# Nanobody design against translation initiation factor IF-3

Target, IF-3 from a Planctomycetota bacterium (possibly a single domain): MAHQTHLVNDKIKAEEVLLINEQGQNLGVVKLQEALKIAEEAGLDLVAVNPNAKPIVCKIMDYGKYKYLQKKKPKNKRQGGSQKVKEIRLSPRIDPHDLTVKVRRAREFLESGCKVRFSMRFRGRENMYLESGYQIMQQVLEELQDLAKCEHELKKEGNQLTMILSRQ

Starting binder, a nanobody (VHH): EVQLVESGGGLVQAGESLRLSCAASGSTSSIAFMGWYRQPPGKQREGVAAIFSGGDISYAESVKGRFAISKANAKNTVYLQMNSLRPEDTAVYYCKVFRRLKNYWGQGTQVTVSS

The two are predicted to dock like this:
């Protein structure tokens, strides 16, 4: 079976799922029946985009359209002879609105075939922010799980926390 | 679901040492960090030390040089070596795990340091 086959709707077997809505927003962990209800009310499908995660990651989408678009994705791997890496800088004090904007931008880069490097710089005695930095980076990862994987484990080198995501 | 089992607390005299341990079980993949918090009598819970998935370690200023956090990766167990204990280190110590955007807390273990 090809890698593009997903469990959809009633074929999903789980008590709870991590739900991403049709606009890419992470709605958190919800019961499967609630996720199905939300998808039905939107006139869309519930698709298990990361079935190996616990909880399973599901996204609300038009699955037929998704499959069609997967066949039509452009091959940008050969531009300049290598896959481009785009950098997105995050503040450890970033507010939720700005984080949403950065995640949306990252999604655009990933959809165009780029890798995305997230970086977060700490200054001086900002050790108290390291937990917050990890939390923000994990939130970014969770919100992009529907199309991306982490190539580089979260790691602080010097005063900078870094994570690299790529298309899955 | 992550389950946390804490041990190692007790009553000691100032200047002595204790070692706390916290074993995580259940769904322990993708833990972003594990660490220790404490709540002194009549005060708010405060961070003590944390060890992160990338190997980074953080300490509160009040414990730097006296406390050391470490992790036994095969057992998903984090340790807090507490040396040169002072009466102001008296607190209930809590283990914390952050995994998949959720905090998991232990029930706490009492550390009492007499003068």
């Amino acid at each position: 079976m090809a890698h593009q086959t997903h469990l959809v709707n009633d074929k999903i077997k789980a008590e709870e799922v991590l739900l991403i809505n049709e606009q890419g927003q992470n709605l958190g962990v919800v019961k499967l029946q609630e996720a199905l209800k939300i998808a039905e009310e939107a006139g869309l499908d519930l698709v298990a985009v990361n079935p190996n995660a616990k909880p399973i990651v599901c996204k609300i989408m038009d699955y037929g359209k998704y499959k069609y678009l997967q066949k039509k994705k452009p091959k940008n791997k050969r531009q300049g002879g290598s896959q481009k890496v785009k950098e997105i800088r995050l503040s450890p004090r970033i507010d939720p609105h700005d984080l949403t904007v950065k995640v949306r931008r990252a999604r655009e880069f990933l959809e165009s075939g780029c890798k995305v490097r997230f970086s977060m710089r700490f200054r001086g005695r900002e050790n108290m922010y390291l937990e917050s930095g990890y939390q923000i980076m994990q939130q970014v990862l969770e919100e992009l799980q529907d199309l991306a994987k982490c190539e580089h484990e979260l790691k602080k080198e010097g005063n900078q926390l870094t994570m690299i995501l790529s298309r899955q | 679901e992550v389950q946390l089992v804490e041990s190692g607390g007790g009553l000691v005299q100032a200047g002595e040492s204790l070692r706390l341990s916290c074993a995580a079980s259940g769904s322990t993949s993708s833990i972003a960090f594990m660490g220790w918090y404490r709540q002194p009598p009549g005060k708010q819970r405060e961070g003590v030390a944390a060890i992160f998935s990338g190997g980074d370690i953080s300490y509160a200023e009040s414990v730097k040089g006296r406390f050391a956090i470490s992790k036994a990766n095969a057992k998903n167990t984090v340790y807090l070596q507490m040396n040169s204990l002072r009466p102001e280190d008296t607190a209930v110590y809590y283990c914390k795990v952050f995994r998949r955007l959720k905090n998991y807390w232990g029930q706490g273990t009492q550390v009492t340091v007499s003068s």

The starting binder sits against a target helix bearing L130, E131, Y134, Q135 and Q138, and reaches nearby Q139, E142, K54 and K156. The binder's Y37 and K96 both pair with target E131. Numbering runs sequentially along each chain, not by an antibody scheme.

All structures and binding effects here are computed, not measured in a laboratory. Each step mutates the current lead, the best binder so far, and is compared with it.

## 1. A32L, F33W and R100N

In CDR1, A32 rests on target Q138, and F33 on E131, Y134 and Q135. In CDR3, R100 forms a salt bridge with target E142 and a hydrogen bond to the K54 backbone.

This variant is predicted to bind far less well than the starting design, and no reliable pose emerges. Two larger side chains may crowd the helix while the salt bridge is lost, but these effects cannot be separated.

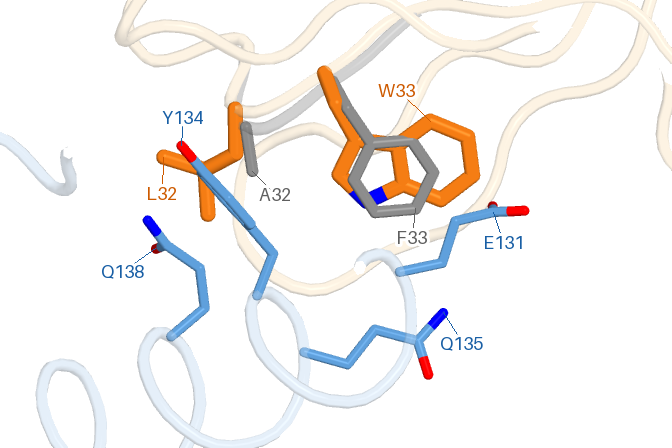
F33W and A32L, overlaid on the earlier pose by target E131, Y134, Q135 and Q138, with old side chains gray, new ones orange and target residues blue. Each close-up shows one of several predicted models, with close polar atoms joined by dashes; the text goes by what most predictions agree on, which may be fewer bonds.

## 2. L101M

L101 in CDR3 lies against target Q138, Q139 and E142.

The computed verdict is a worse binder. Methionine keeps only the Q139 contact, suggesting that branched leucine fits this stretch of surface better. The starting design remains the lead.

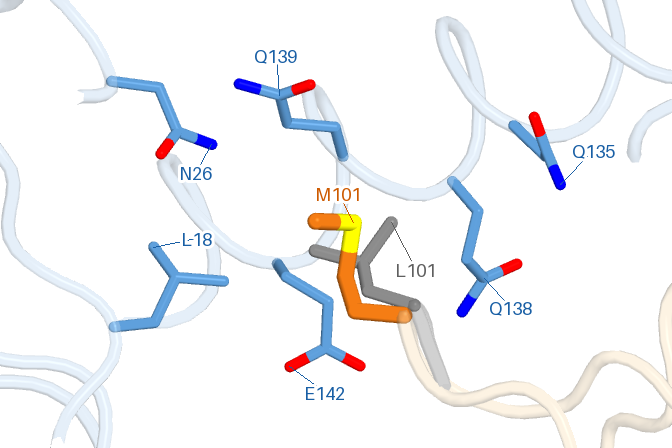
L101M near target Q138, Q139 and E142, with the old binder overlaid on the new pose.

## 3. S53A

S53 in CDR2 only grazes target Y134.

Removing its hydroxyl is a predicted loss for binding. Alanine grazes Y134 too, and the binder shifts position. The contacts do not explain the loss, and the mutation is dropped.

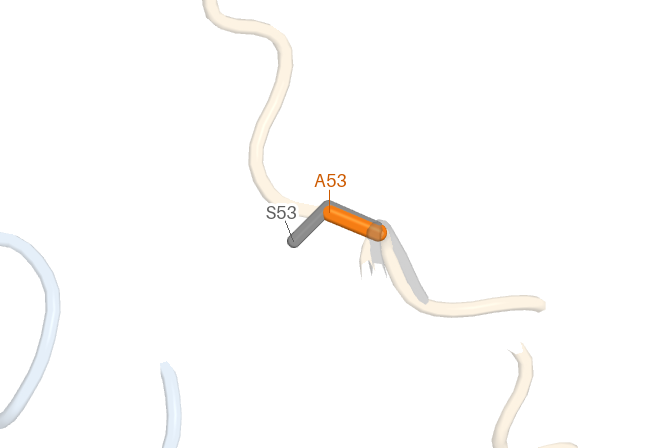
S53A, with the old binder overlaid on the new pose and no target residue near enough to draw.

## 4. A32P, F33L and R100G

Consider different replacements for A32 (against target Q138), F33 (against E131, Y134 and Q135) and R100 (paired with E142).

Together they worsen predicted binding sharply, leaving the binder without a dependable placement. Proline restricts the backbone, leucine removes an aromatic face and glycine removes a charge, and any of these could contribute.

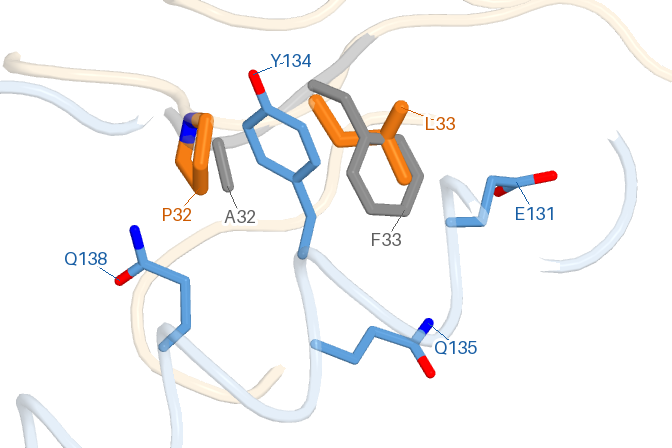
F33L and A32P, overlaid on the earlier pose by target E131, Y134, Q135 and Q138.

## 5. S53E, S58L and L101M

Both CDR2 serines are marginal: S53 brushes target Y134, and S58 brushes N127 and L130. L101 lies on Q138, Q139 and E142.

This variant gains predicted affinity and becomes the current lead, in a shifted pose. E53 hydrogen-bonds to target Y134 and the K156 backbone, taking over from binder D56, which now forms a salt bridge with K156. L58 covers target N127 and M128. M101 settles among M137, Q138, L141 and L154, and its backbone hydrogen-bonds to Q138. Binder A32 now meets Y134, while F33 leaves Q135.

Methionine at 101 was unfavorable alone, so its value probably depends on reaching this largely hydrophobic patch. No single mutation can be credited, and all three carry forward.

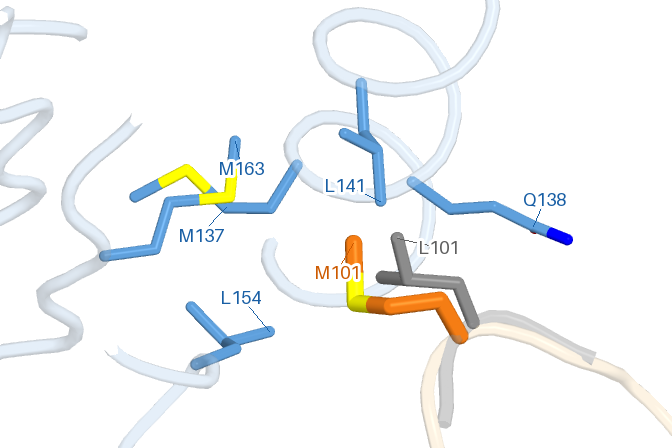
L101M by target M137, Q138, L141, L154 and M163, with the old binder overlaid on the new pose.

## 6. R100Q

In the shifted pose, R100 forms a salt bridge with E153 in a target loop.

The binder carrying R100Q is predicted to match the current lead. Glutamine hardly reaches E153, so the bridge seems to contribute little, as is common for charge pairs exposed to water. The lead keeps R100.

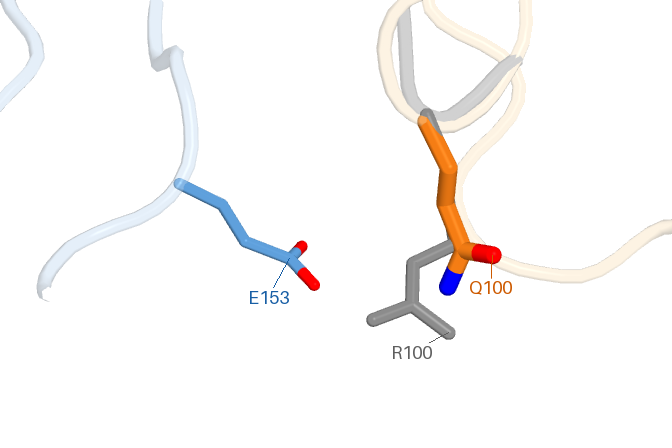
R100Q beside target E153.

## 7. A32Y, K96H and K102N

A32 touches target Y134. In CDR3, K96 forms a salt bridge with E131, and K102 skims Q138.

The prediction is a much worse binder, with no trustworthy pose. Tyrosine may be too large for position 32, and histidine, shorter than lysine and mostly uncharged, is a poor substitute opposite E131. Neither explanation is tested separately.

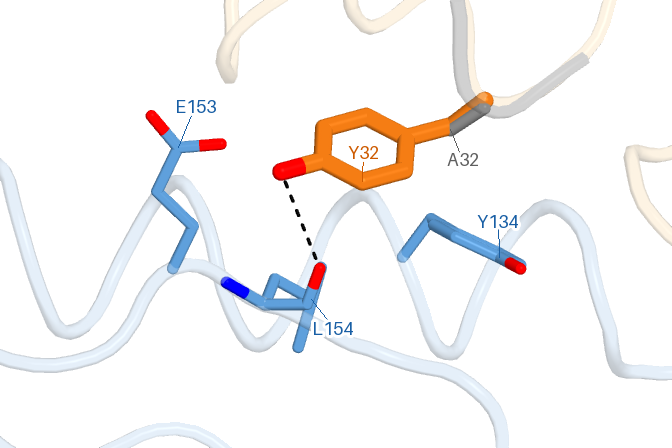
A32Y near target Y134, E153 and L154.

## 8. A32N

This step changes only A32, whose methyl group rests on target Y134.

A32N is a predicted gain for binding and joins the lead. Asparagine keeps the Y134 contact and adds a hydrogen bond to the target's L154 backbone, while binder M101 now also reaches M163. A compact amide appears to suit the gap between the helix and the neighboring loop.

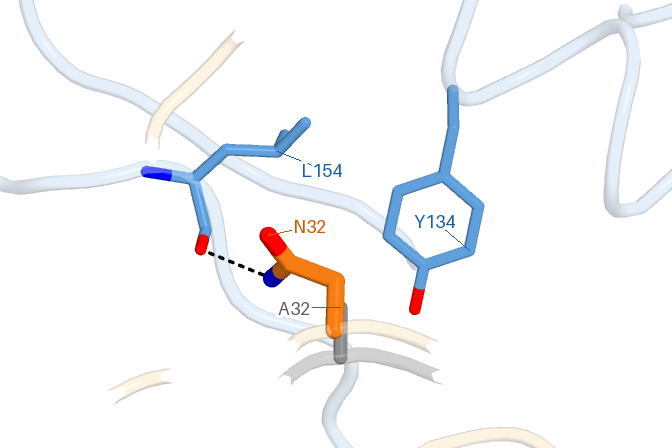
A32N with target Y134 and L154.

## 9. F33L, E53Y and F98T

F33 lies on target E131 and Y134, and F98 in CDR3 on Y134, Q135 and Q138. E53 hydrogen-bonds to Y134 and the K156 backbone and rests against K155 and K156.

Changing all three greatly worsens predicted binding, and no convincing complex forms. Stripping two rings and a hydrogen-bonding carboxylate from around Y134 plausibly dismantles the center of the interface.

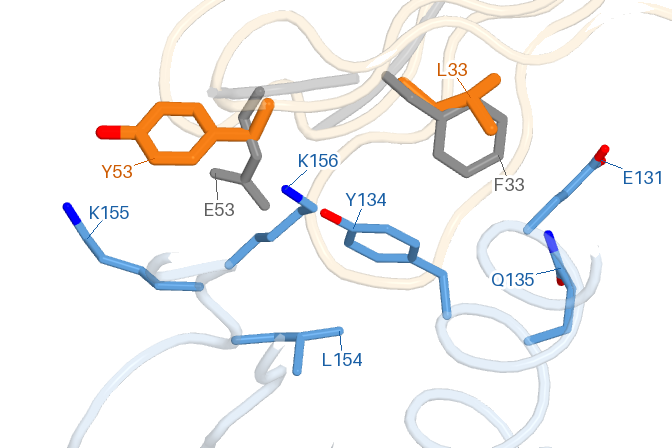
E53Y and F33L, overlaid on the earlier pose by target E131, Y134, K155 and K156.

## 10. E53Y, F98L and N103W

E53 links target Y134 to K156, F98 covers Y134, Q135 and Q138, and N103 in CDR3 hydrogen-bonds to Q135.

This variant loses much of its predicted affinity and has no settled pose. As in step 9, a bulky ring replaces the acid beside two target lysines and position 98 loses its ring. Either could be responsible, as could the large tryptophan.

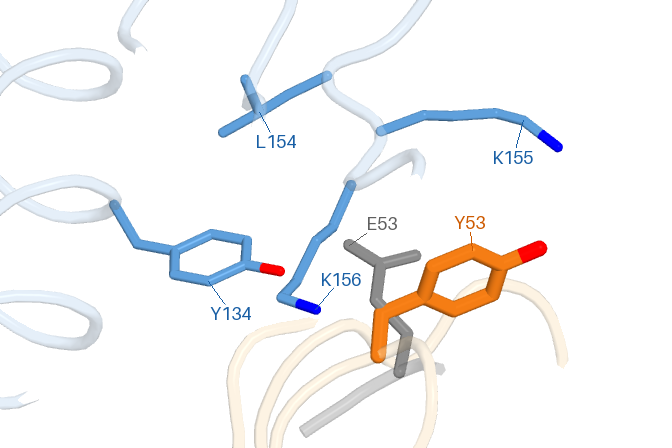
E53Y, overlaid on the earlier pose by target Y134, L154, K155 and K156.

## 11. R100N, M101F and N103E

R100 pairs with target E153, M101 fills the patch formed by M137, Q138, L141, L154 and M163, and N103 bonds to Q135.

The resulting binder is predicted to fall far short of the current lead. N100 makes no lasting contact. F101 keeps methionine's partners and adds target C150. E103 still bonds to Q135 but brings a negative charge close to target E131, and binder F98 loses Q135. Charge repulsion is a plausible cause, though the rigid ring at 101 may also fit poorly despite its added contact.

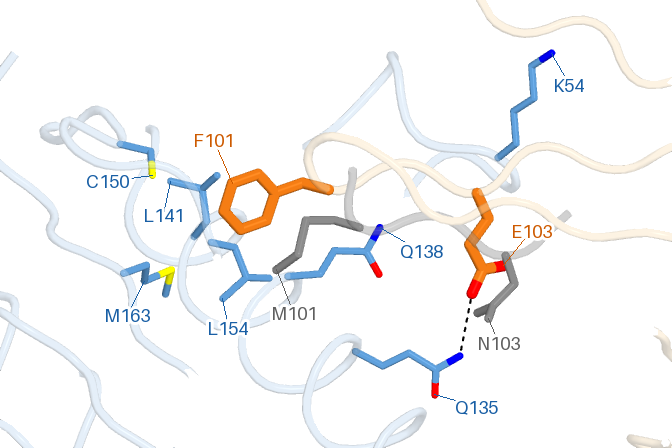
M101F and N103E with target Q135, Q138, L141, C150, L154 and M163.

## 12. F98M

The ring of F98 spans target Y134, Q135 and Q138.

The computation points to a worse binder. Methionine keeps Y134 and Q138 but misses Q135, and the hydrogen bonds from binder N32 and E53 to the target backbone disappear. The flat ring probably helps hold the binder where those bonds can form, so F98 stays.

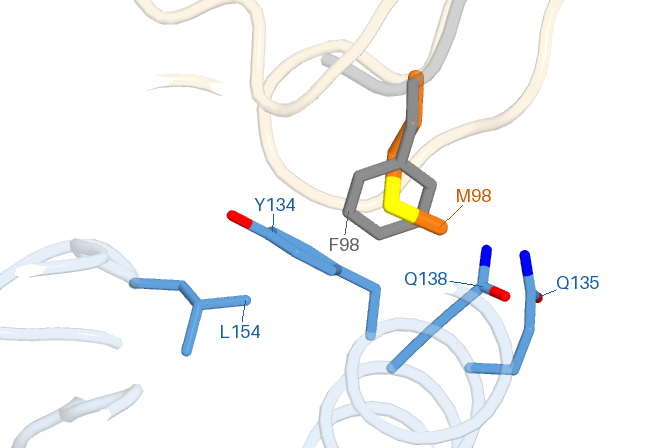
F98M with target Y134, Q135, Q138 and L154.

## 13. E53K, D56E and N103D

E53 bonds to target Y134 and the K156 backbone. D56 in CDR2 touches L130 and forms a salt bridge with K156, while N103 bonds to Q135.

The set is a large predicted loss for binding and yields no credible pose. Electrostatics offers a likely reason: K53 would face the target's K155 and K156, and D103 could approach the acidic E131. The effect of lengthening D56 is unknown.

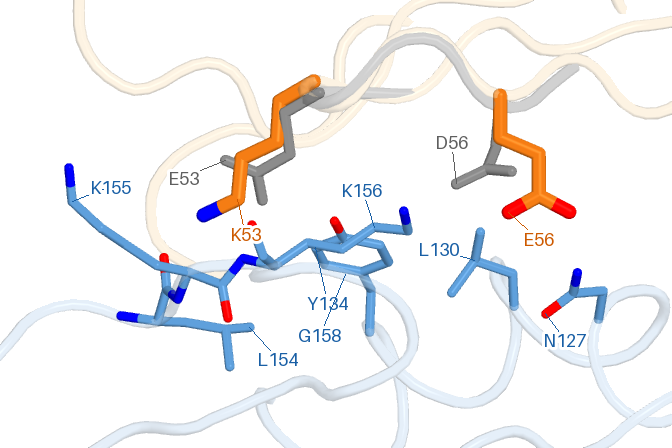
E53K and D56E, overlaid on the earlier pose by target L130, Y134, K155 and K156.

## 14. F98N

Consider a small polar residue in place of F98, which covers target Y134, Q135 and Q138.

Predicted binding worsens sharply. N98 makes only glancing contact with Y134, and the binder loses its hydrogen bonds from N32 to L154 and from N103 to Q135. Taken with step 12, this suggests that a large nonpolar side chain does part of the job and the aromatic ring does it better.

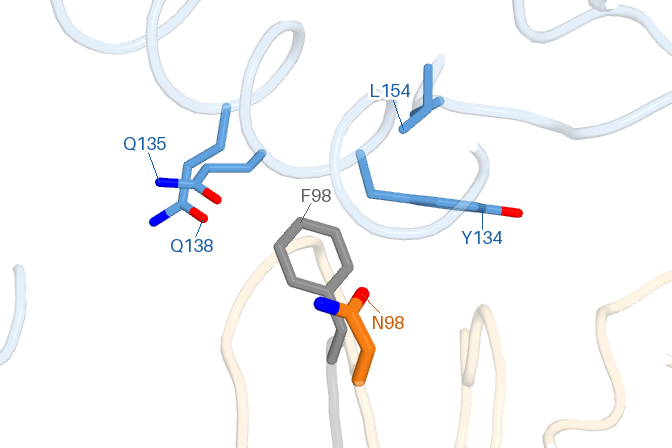
F98N with target Y134, Q135, Q138 and L154.

## 15. R100N

R100 lies against target E153 and forms a salt bridge with it.

The R100N variant roughly keeps its predicted affinity, although N100 has no stable partner and binder M101 loses target M163. The lead is unchanged. The bridge again looks dispensable, which points to M101F, N103E or their combination as the source of the loss in step 11.

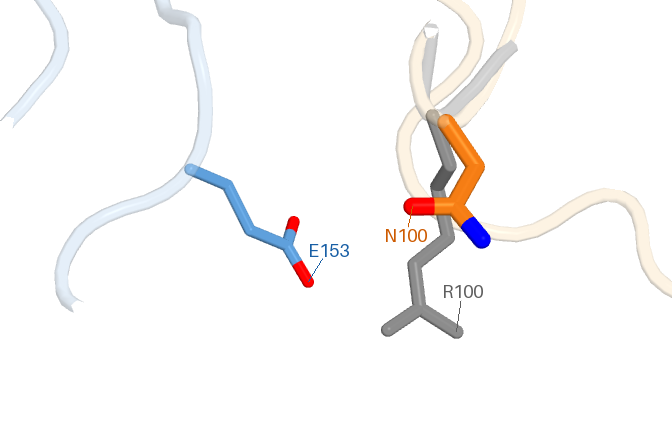
R100N beside target E153.

## 16. F33Y

F33 rests on target E131 and Y134.

With tyrosine here, the binder is predicted to perform about as well as the current lead. Y33 preserves the packing and adds hydrogen bonds to E131 and Q135, while binder F98 loses Q135. The new bonds may only repay that loss and the cost of displacing water. F33 is retained.

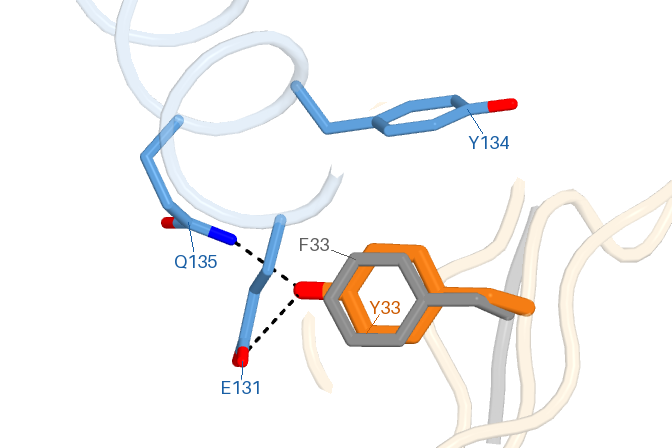
F33Y with target E131, Y134 and Q135.

## 17. L58F, F98E and R100Q

L58 covers target N127, M128 and L130, F98 lies on Y134, Q135 and Q138, and R100 pairs with E153.

The computed result is a far worse binder that cannot be placed with confidence. R100Q was neutral earlier, while both single replacements of F98 were unfavorable. F98E is therefore the main suspect, although L58F may contribute.

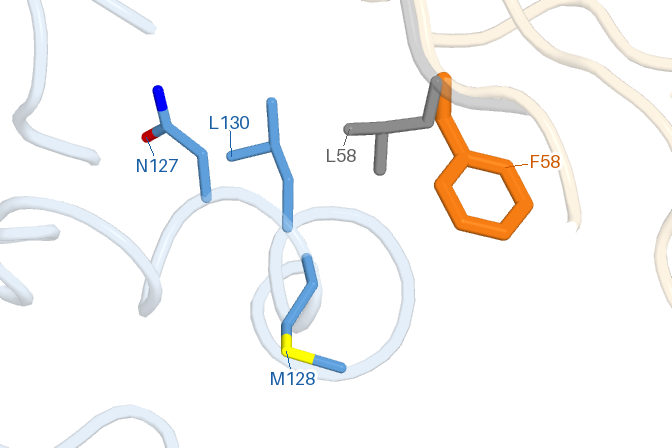
L58F, overlaid on the earlier pose by target N127, M128 and L130.

## 18. K102R

K102 has only slight contact with target Q138.

K102R is predicted to be binding-neutral and is not kept. Arginine carries the same charge and makes the same faint contact, consistent with a position at the edge of the interface.

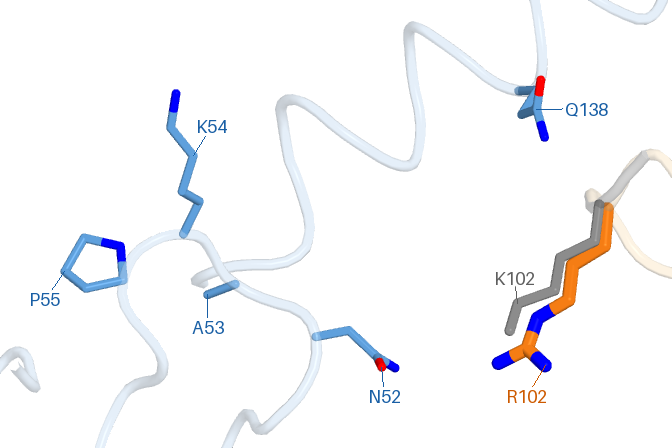
K102R with target Q138 and the stretch from N52 to P55.

## The best design

The best design is the lead from step 8, carrying A32N, S53E, S58L and L101M. It is predicted to bind far better than the starting nanobody, and its interface is modelled with confidence.

Final sequence: EVQLVESGGGLVQAGESLRLSCAASGSTSSINFMGWYRQPPGKQREGVAAIFEGGDILYAESVKGRFAISKANAKNTVYLQMNSLRPEDTAVYYCKVFRRMKNYWGQGTQVTVSS

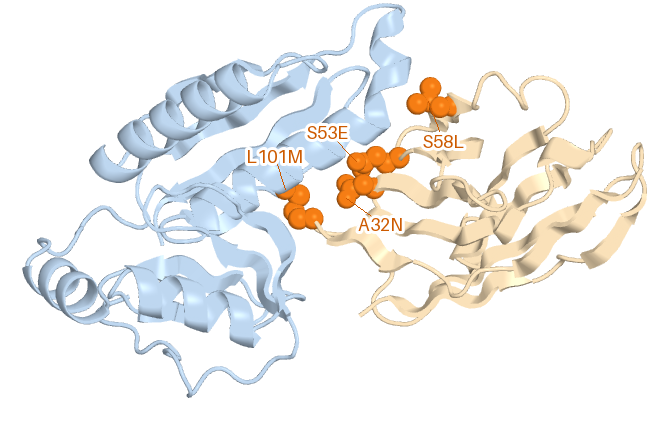
The final complex, with the target pale blue, the binder pale orange and the mutated side chains as orange spheres.

## What this target wants from a binder

The predictions favor an interface centered on target Y134, surrounded by the binder's aromatic F33, F52 and F98. Phenylalanine is the best residue tried at 98, while 33 accepts tyrosine as well. Beside them, a small amide at 32 and a glutamate at 53 reach the target backbone at L154 and K156.

Nonpolar side chains cover the flanks: leucine at 58 against target N127, M128 and L130, and methionine at 101 in the patch around M137, L141, L154 and M163. These two and E53 are supported only as a set. Polar partners complete the modelled fit, with binder Y37 and K96 facing target E131, D56 facing K156, and N103 facing Q135. Position 100 tolerates neutral amides, and 102 takes lysine or arginine.

The clearest thing to avoid is losing the ring at 98. On evidence from combined mutations only, the predictions also disfavor bulky residues at 32, tyrosine or lysine at 53, and an acid at 103 near target E131.